Scientist: The target is a NIPSNAP domain-containing protein from Roseobacteraceae, possibly just one domain of it. The site is a mostly helical surface, where nonpolar patches lie among charged and polar side chains. The binder is a helical minibinder of 69 residues.

The target sequence is MITCFLKYEIDPAKVADFEIYAKAWIHNINCMGGTHHGYWLPSEGPSDLAWCAFSFPSLADYETYRVEMETDPGCIAAYDHSERTKCIRRWDRHFTRPVLTGESPADLGLM

The starting binder is SEEEARERFDRKMGEAGEEASEVMRHYRRTGRLPGPLSPAVVEVLRYAAELASPRAAELIRRVLELAAR

Co-folded model of the target and the binder:
């Protein structure tokens, strides 16, 4: 399993447009073999930073999704929305290996 | 009610969007349509082709041409 984290730099005047984009991509990823973990929009702190994360079973599954999204109507519509509104200034994508379960220090052999 | 009618319309258009996504995925994997396309799916694909990059639009239009046969 891999998890992709994105950091978005957005236009603070267009957070509502970005939220529309976010809702569309949560749906799109969940329909295309991924698991979307959600978006985090500005609240307290920097007014222009947002974050999201989603997972795929493998990097190969992610690459299949990347190819298929090019001709997917929902993805095309979401992309067009971001291009028309200019709500996103730039973004960075980071691929990680997730650790999603915890254990006590005793069970981990640390005590 | 009018609100209920709008909700039914929005739901029908959402279902066509999901079906259109499945059509494109099927076509990319097999080179064939999964079957006849409903008018709503055709309209979704036509709209997507207007918004898509030139490369993506070409593939979508090819699907629409096959559906018209």
């Amino acid at each position: 399993m891999i998890t992709c984290f994105l950091k978005y730099e957005i236009d603070p005047a267009k957070v509502a447009d970005f939220e529309i984009y976010a809702k569309a991509w949560i749906h799109n990823i969940n329909c295309m073999g991924g698991t979307h973990h959600g978006y985090w929009l500005p609240s307290e702190g920097p007014s222009d930073l947002a974050w999201c994360a989603f997972s795929f079973p493998s990097l190969a599954d992610y690459e299949t999704y990347r190819v298929e999204m090019e001709t997917d109507p929902g993805c095309i519509a979401a992309y067009d929305h971001s291009e028309r509104t200019k709500c996103i200034r730039r973004w960075d994508r980071h691929f990680t290996r997730p650790v999603l379960t915890g254990e006590s220090p005793a069970d981990l052999g640390l005590m | 009610s009018e609100e209920e009618a709008r909700e039914r319309f929005d739901r029908k258009m959402g279902e066509a969007g999901e079906e259109a996504s499945e059509v494109m995925r099927h076509y990319r994997r097999t080179g064939r349509l999964p079957g006849p396309l409903s008018p709503a799916v055709v309209e979704v694909l036509r709209y997507a082709a207007e918004l898509a990059s030139p490369r993506a639009a070409e593939l979508i239009r090819r699907v629409l041409e096959l559906a018209a046969r």

What kind of evidence do we have?

Colleague: All structures and binding outcomes here are computed predictions, not measurements. Each mutant is compared with the parent, meaning the best binder up to that point.

Scientist: What does S21Q+R55E+L59H do to the starting binder?

Colleague: It is predicted to destabilize the complex severely. In the parent, S21 in helix 2 hydrogen-bonds to target D72. In helix 4, L59 rests on target T71, while R55 has no steady partner. The mutant has no reliable placement, so I can't separate the effects of a longer side chain, a reversed charge and a more polar ring.

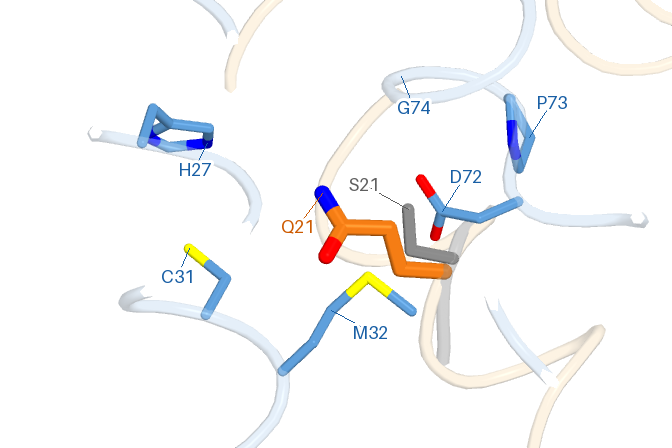
S21Q overlaid on the parent's pose near target H27, D72 and P73, with the old side chain gray, the new one orange and target residues blue. Throughout, dashed lines are the polar contacts of just the one model drawn; the text goes by what most predictions agree on, which may be fewer bonds.

Scientist: And M24Y+A48Y?

Colleague: Computed binding goes down sharply, and the model cannot settle on a pose. The binder's M24, in helix 2, lies against target T71 and P73, and its A48, in helix 3, meets that same proline. Two bulky rings may overcrowd this patch, though either could be responsible.

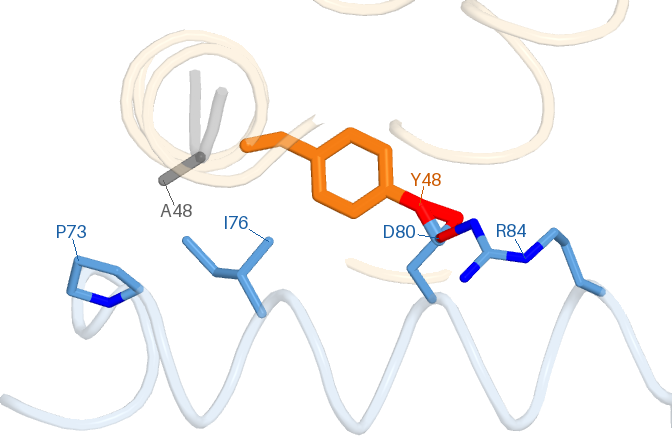
A48Y with target P73, I76, D80 and R84.

Scientist: What about E22L alone?

Colleague: That is predicted to boost binding greatly, and it becomes the parent. Neither glutamate nor leucine at this helix 2 position touches the target steadily, although binder R28 gains a hydrogen bond to the backbone of target V67. Leucine might steady the helix, or removing a negative charge might suit an acidic site, but the contacts don't establish the cause.

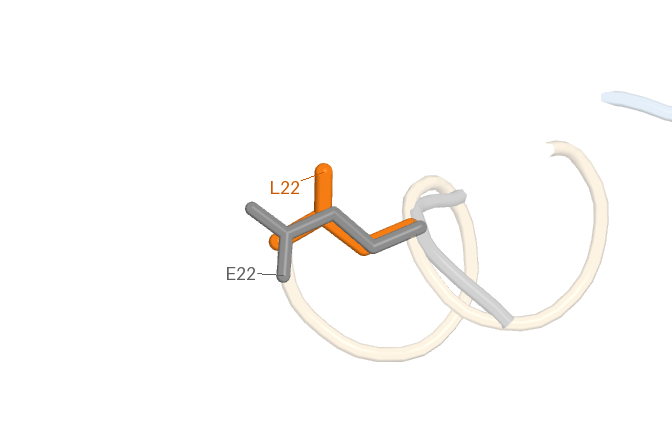
E22L, with no target residue close enough to draw.

Scientist: How does A20M+A56M fare?

Colleague: It is far less likely to bind, by the model, with no dependable pose. The binder's A20 in helix 2 only grazes target P73, and its A56 in helix 4 sits against target T71. One or both positions may lack room for methionine.

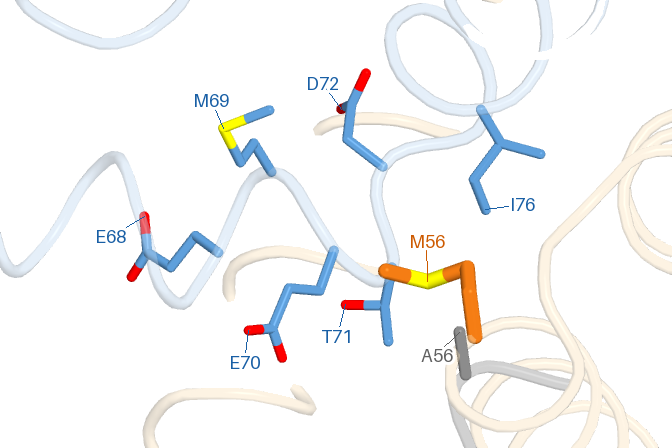
A56M overlaid on the parent's pose near target E70, T71 and I76.

Scientist: Suppose the only substitution is M24F.

Colleague: Predicted binding falls steeply. Phenylalanine keeps target T71 but loses P73. Binder R25 swaps its hydrogen bond to the backbone of target C31 for a salt bridge with target E68, while binder R29 loses its own bridge to E68. I infer that flexible methionine fits here better than a rigid ring, which agrees with the tyrosine mutant.

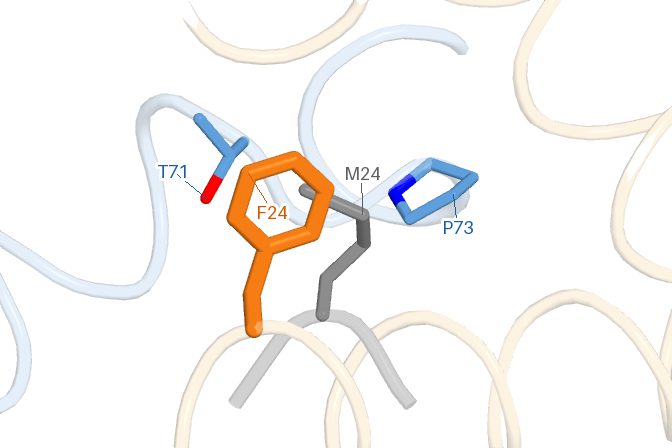
M24F with target T71 and P73.

Scientist: What happens with A52G?

Colleague: The complex is predicted to be much less stable. This loop alanine presses on target I76, which glycine hardly reaches. Binder M24 loses target T71 and binder R28 loses its bond to the V67 backbone, despite new contacts with target H27 and E68. Removing the methyl group probably costs nonpolar packing and may loosen the loop.

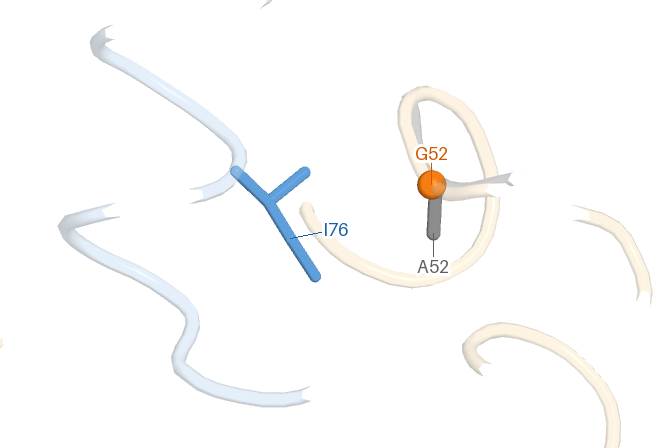
A52G with target I76.

Scientist: And S21Q+L59E?

Colleague: The pair is predicted to diminish binding greatly. Binder Q21 keeps the hydrogen bond to target D72, adds bonds to target H27 and N28, and touches G74. Binder E59 still meets target T71. However, binder M24, R28 and V44 lose their respective contacts with target T71, the V67 backbone and P73. Glutamine may wedge the surfaces apart, or glutamate may be unwelcome near the target's acids. Extra hydrogen bonds don't guarantee a better fit.

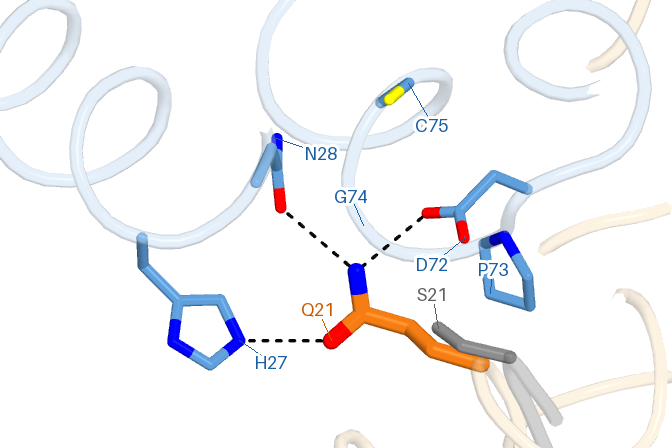
S21Q with target H27, N28, D72 and G74.

Scientist: What comes of R25Y+R28Q+L59H?

Colleague: Computed binding drops a long way, and no convincing pose emerges. In the parent's helix 2, R25 bonds to the backbone of target C31 and lies along M32 and E68, while R28 bonds to target T71 and the V67 backbone. Neither replacement offers arginine's reach or charge. That is a plausible cost, but histidine also replaces the leucine that covers target T71.

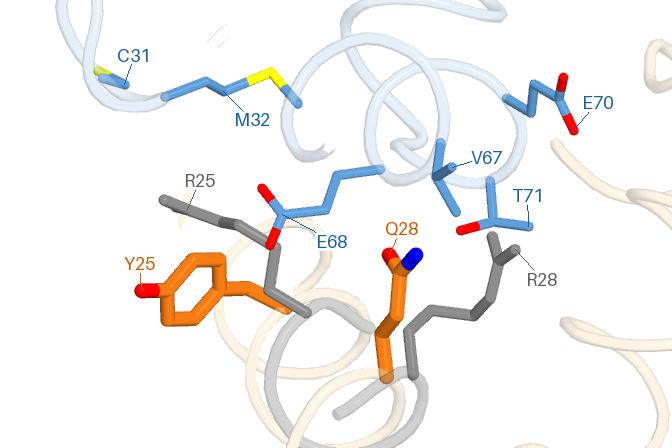
R28Q and R25Y with target C31, M32, V67, E68 and T71.

Scientist: How about I60M?

Colleague: It is predicted to destabilize the complex. The helix 4 isoleucine only brushes target T71 and I76. Methionine settles against I76 and binder R28 picks up target E68, but binder M24 loses target P73. The new packing may come at the expense of a more useful fit nearby.

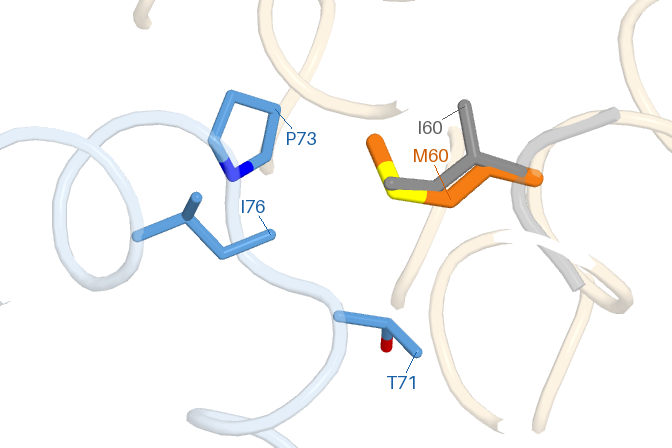
I60M with target T71, P73 and I76.

Scientist: And A20G?

Colleague: Computed binding is essentially unchanged, so the parent stays. Glycine skims target P73, as alanine does. Binder M24 loses that proline while binder L45 gains it, which may even out. This methyl group seems dispensable.

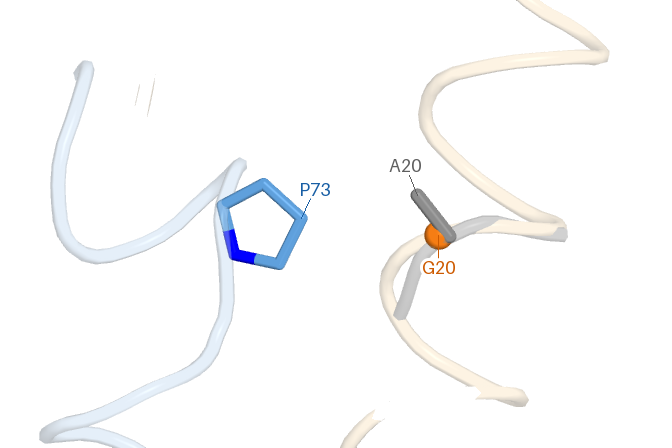
A20G with target P73.

Scientist: What does A48M+L51F give?

Colleague: A mutant much less likely to bind, by the model, which finds no trustworthy arrangement. In the parent's helix 3, A48 contacts target P73 and L51 leans on target D80. Both substitutions add bulk. Together with the earlier tyrosine, this suggests limited room at position 48, though neither mutant isolates it.

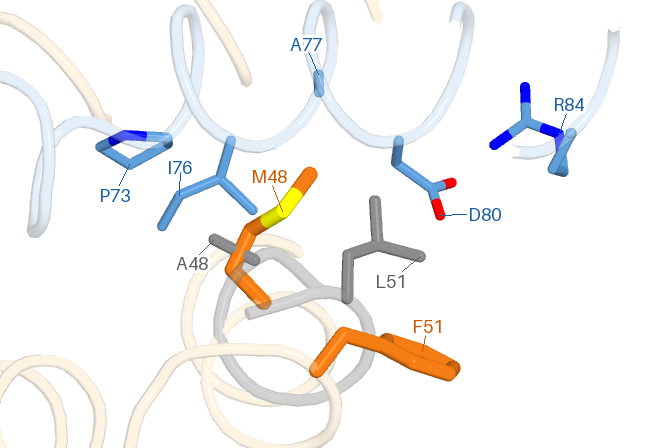
A48M and L51F with target P73, I76, A77, D80 and R84.

Scientist: And E18Y+L45E+L51F?

Colleague: That is predicted to diminish binding drastically, leaving the pose uncertain. The parent's E18, in helix 2, lies against target H27, and its L45, in helix 3, lightly touches target P73. Tyrosine or phenylalanine could crowd the interface, and glutamate could disturb the binder's nonpolar interior. The blame can't be assigned.

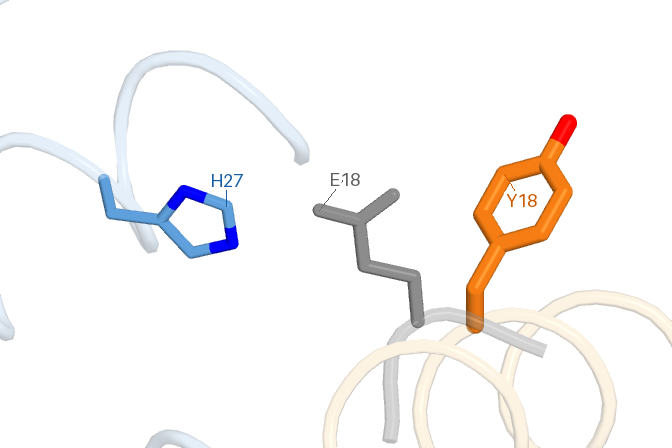
E18Y overlaid on the parent's pose beside target H27.

Scientist: What about R28L+A56H+L59Y?

Colleague: Computed binding goes down heavily. Binder H56 hydrogen-bonds to target E70, and both it and binder Y59 touch target T71. Binder L28 contacts target E68, but its side chain cannot supply arginine's bonds to T71 and the V67 backbone. Losing those may outweigh the gain, although the larger helix 4 residues could also hurt.

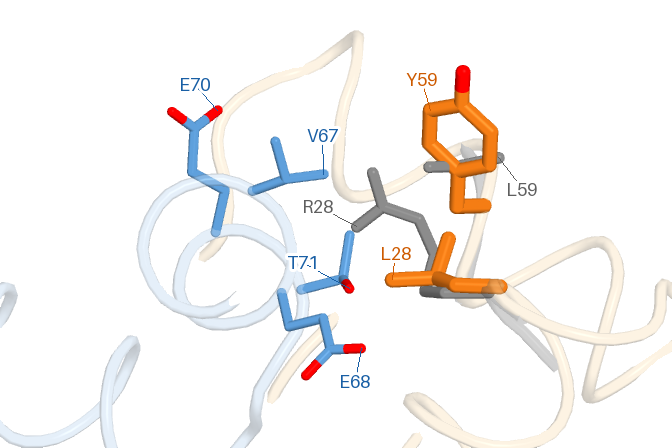
R28L and L59Y with target V67, E68, E70 and T71.

Scientist: How does E18D+L59I compare?

Colleague: It is predicted to stabilize the complex, and both substitutions pass into the new parent. Where glutamate simply rests on target H27, the shorter aspartate forms a hydrogen bond, perhaps because its carboxylate is better placed. Isoleucine keeps leucine's nonpolar contact with target T71. The bond is an appealing explanation, but either change could contribute.

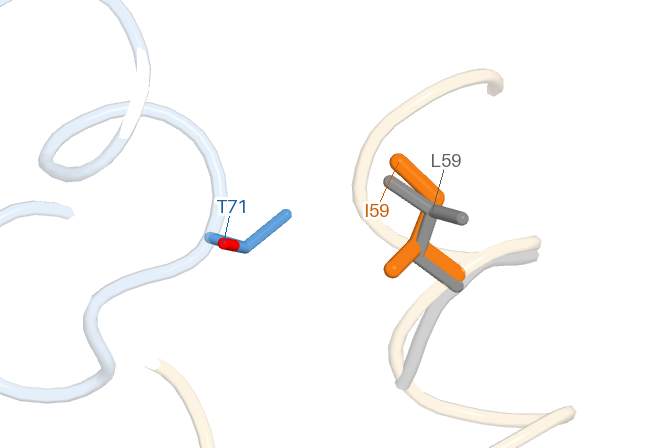
L59I with target T71.

Scientist: And R6V+R69Q?

Colleague: Predicted binding holds about level, and neither substitution is kept. Binder position 6 in helix 1 and position 69 at the chain's end have no lasting target contact before or after, so these charges appear to matter little.

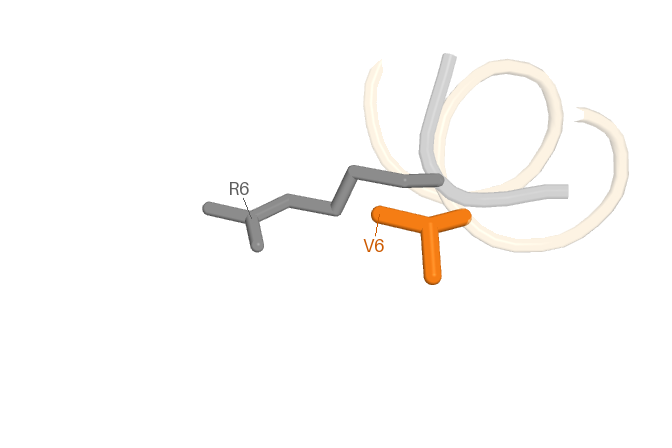
R6V, with no target residue near enough to show.

Scientist: What is the result of K12I+R46E+E58R?

Colleague: Computed binding goes up, and this becomes the parent. In helix 1, lysine has no steady partner, whereas isoleucine packs against target P73 and A77. Binder F9 now meets target A77 and H81, and binder M13 meets target A24. A nonpolar residue probably helps this helix lie against the target. The charge reversals in helices 3 and 4 make no steady contacts, but could help indirectly.

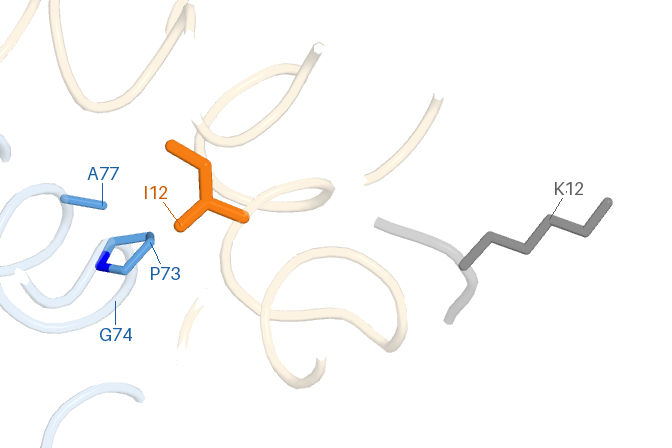
K12I with target P73, G74 and A77, the old binder overlaid on the new pose.

Scientist: What about E2Y+A52N?

Colleague: The model makes this far less likely to bind. The parent's E2, in helix 1, forms a salt bridge with target R84. Tyrosine trades that for packing on R84 and a hydrogen bond to target D80. Binder N52 keeps target I76 and bonds to the E70 backbone, while binder R28 stops packing against target T71. The lost charge pair or a polar amide beside I76 could explain the decline.

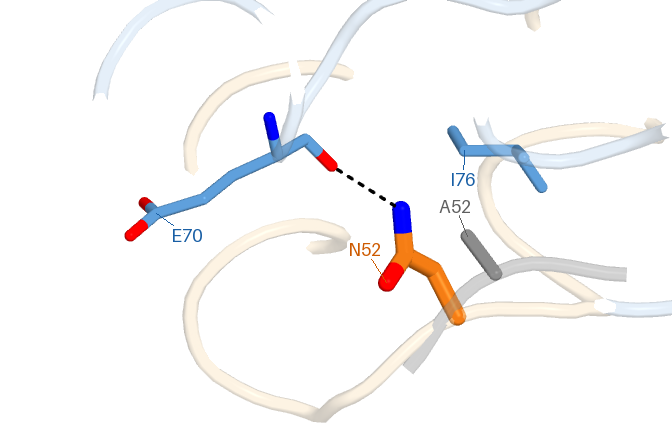
A52N with target E70 and I76.

Scientist: And I12R+A52S?

Colleague: They are predicted to diminish binding. Serine still touches target I76, but arginine gives up isoleucine's hold on target P73 and A77, and binder F9 loses target I20, A77 and H81. Arginine thus resembles the earlier lysine, supporting a need for nonpolar packing at position 12, though serine may share the cost.

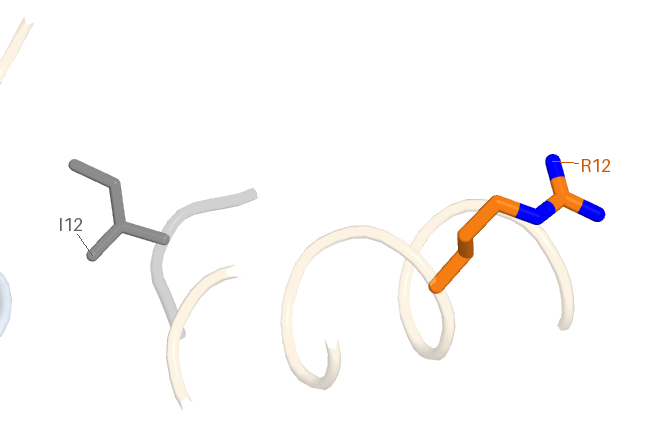
I12R, the old binder overlaid on the new pose, with no target residue close enough to draw.

Scientist: What does M13W do?

Colleague: Computed binding goes down. This helix 1 methionine fits against target A24, H27 and G74, whereas tryptophan lies on P73 and A77. Binder I12 loses target P73, and binder F9 loses target I20 and H81. The large ring apparently competes for its neighbors' surface.

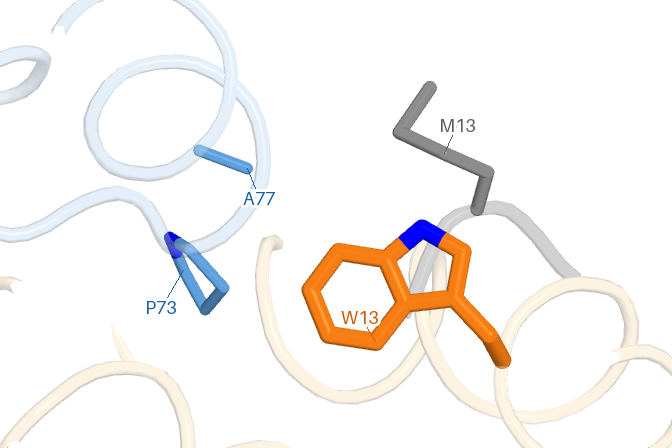
M13W with target P73 and A77, the old binder overlaid on the new pose.

Scientist: Which design is best overall?

Colleague: The one carrying K12I+E18D+E22L+R46E+E58R+L59I. It is predicted to bind far better than the starting binder, with a confidently modelled interface.

Its sequence is SEEEARERFDRIMGEAGDEASLVMRHYRRTGRLPGPLSPAVVEVLEYAAELASPRAARIIRRVLELAAR

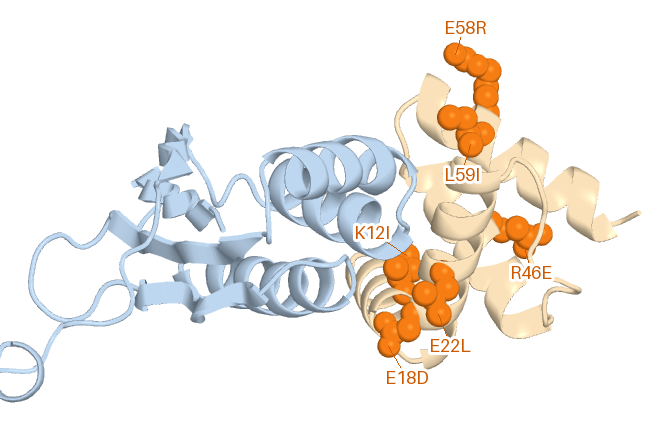
The final complex, with the target pale blue, the binder pale orange and side chains that differ from the start as orange spheres.

Scientist: So what does this target want from a binder?

Colleague: The predictions favor close nonpolar packing around target T71, P73, I76 and A77. On the binder, that means flexible methionine at 24, small alanines at 48, 52 and 56, and aliphatic residues at 12, 44 and 59. Binder F9 and M13 extend this surface toward target I20, A24 and H81, and binder L51 covers target D80.

Around it, they favor matched polar partners. Binder arginines 25, 28, 29 and 55 engage target E68 and E70, with R25 and R28 also bonding to the target's backbone. Binder S21 pairs with target D72, binder D18 with target H27, and binder E2 with target R84. Leucine is preferred to glutamate at binder position 22, even without direct contact.

The clearest things to avoid are phenylalanine at 24, tryptophan at 13, glycine at 52 and methionine at 60. Combined substitutions also caution against enlarging the interface alanines, replacing R28 or putting a charge at 12. In these predictions, a new contact seldom pays when it displaces the packing already there.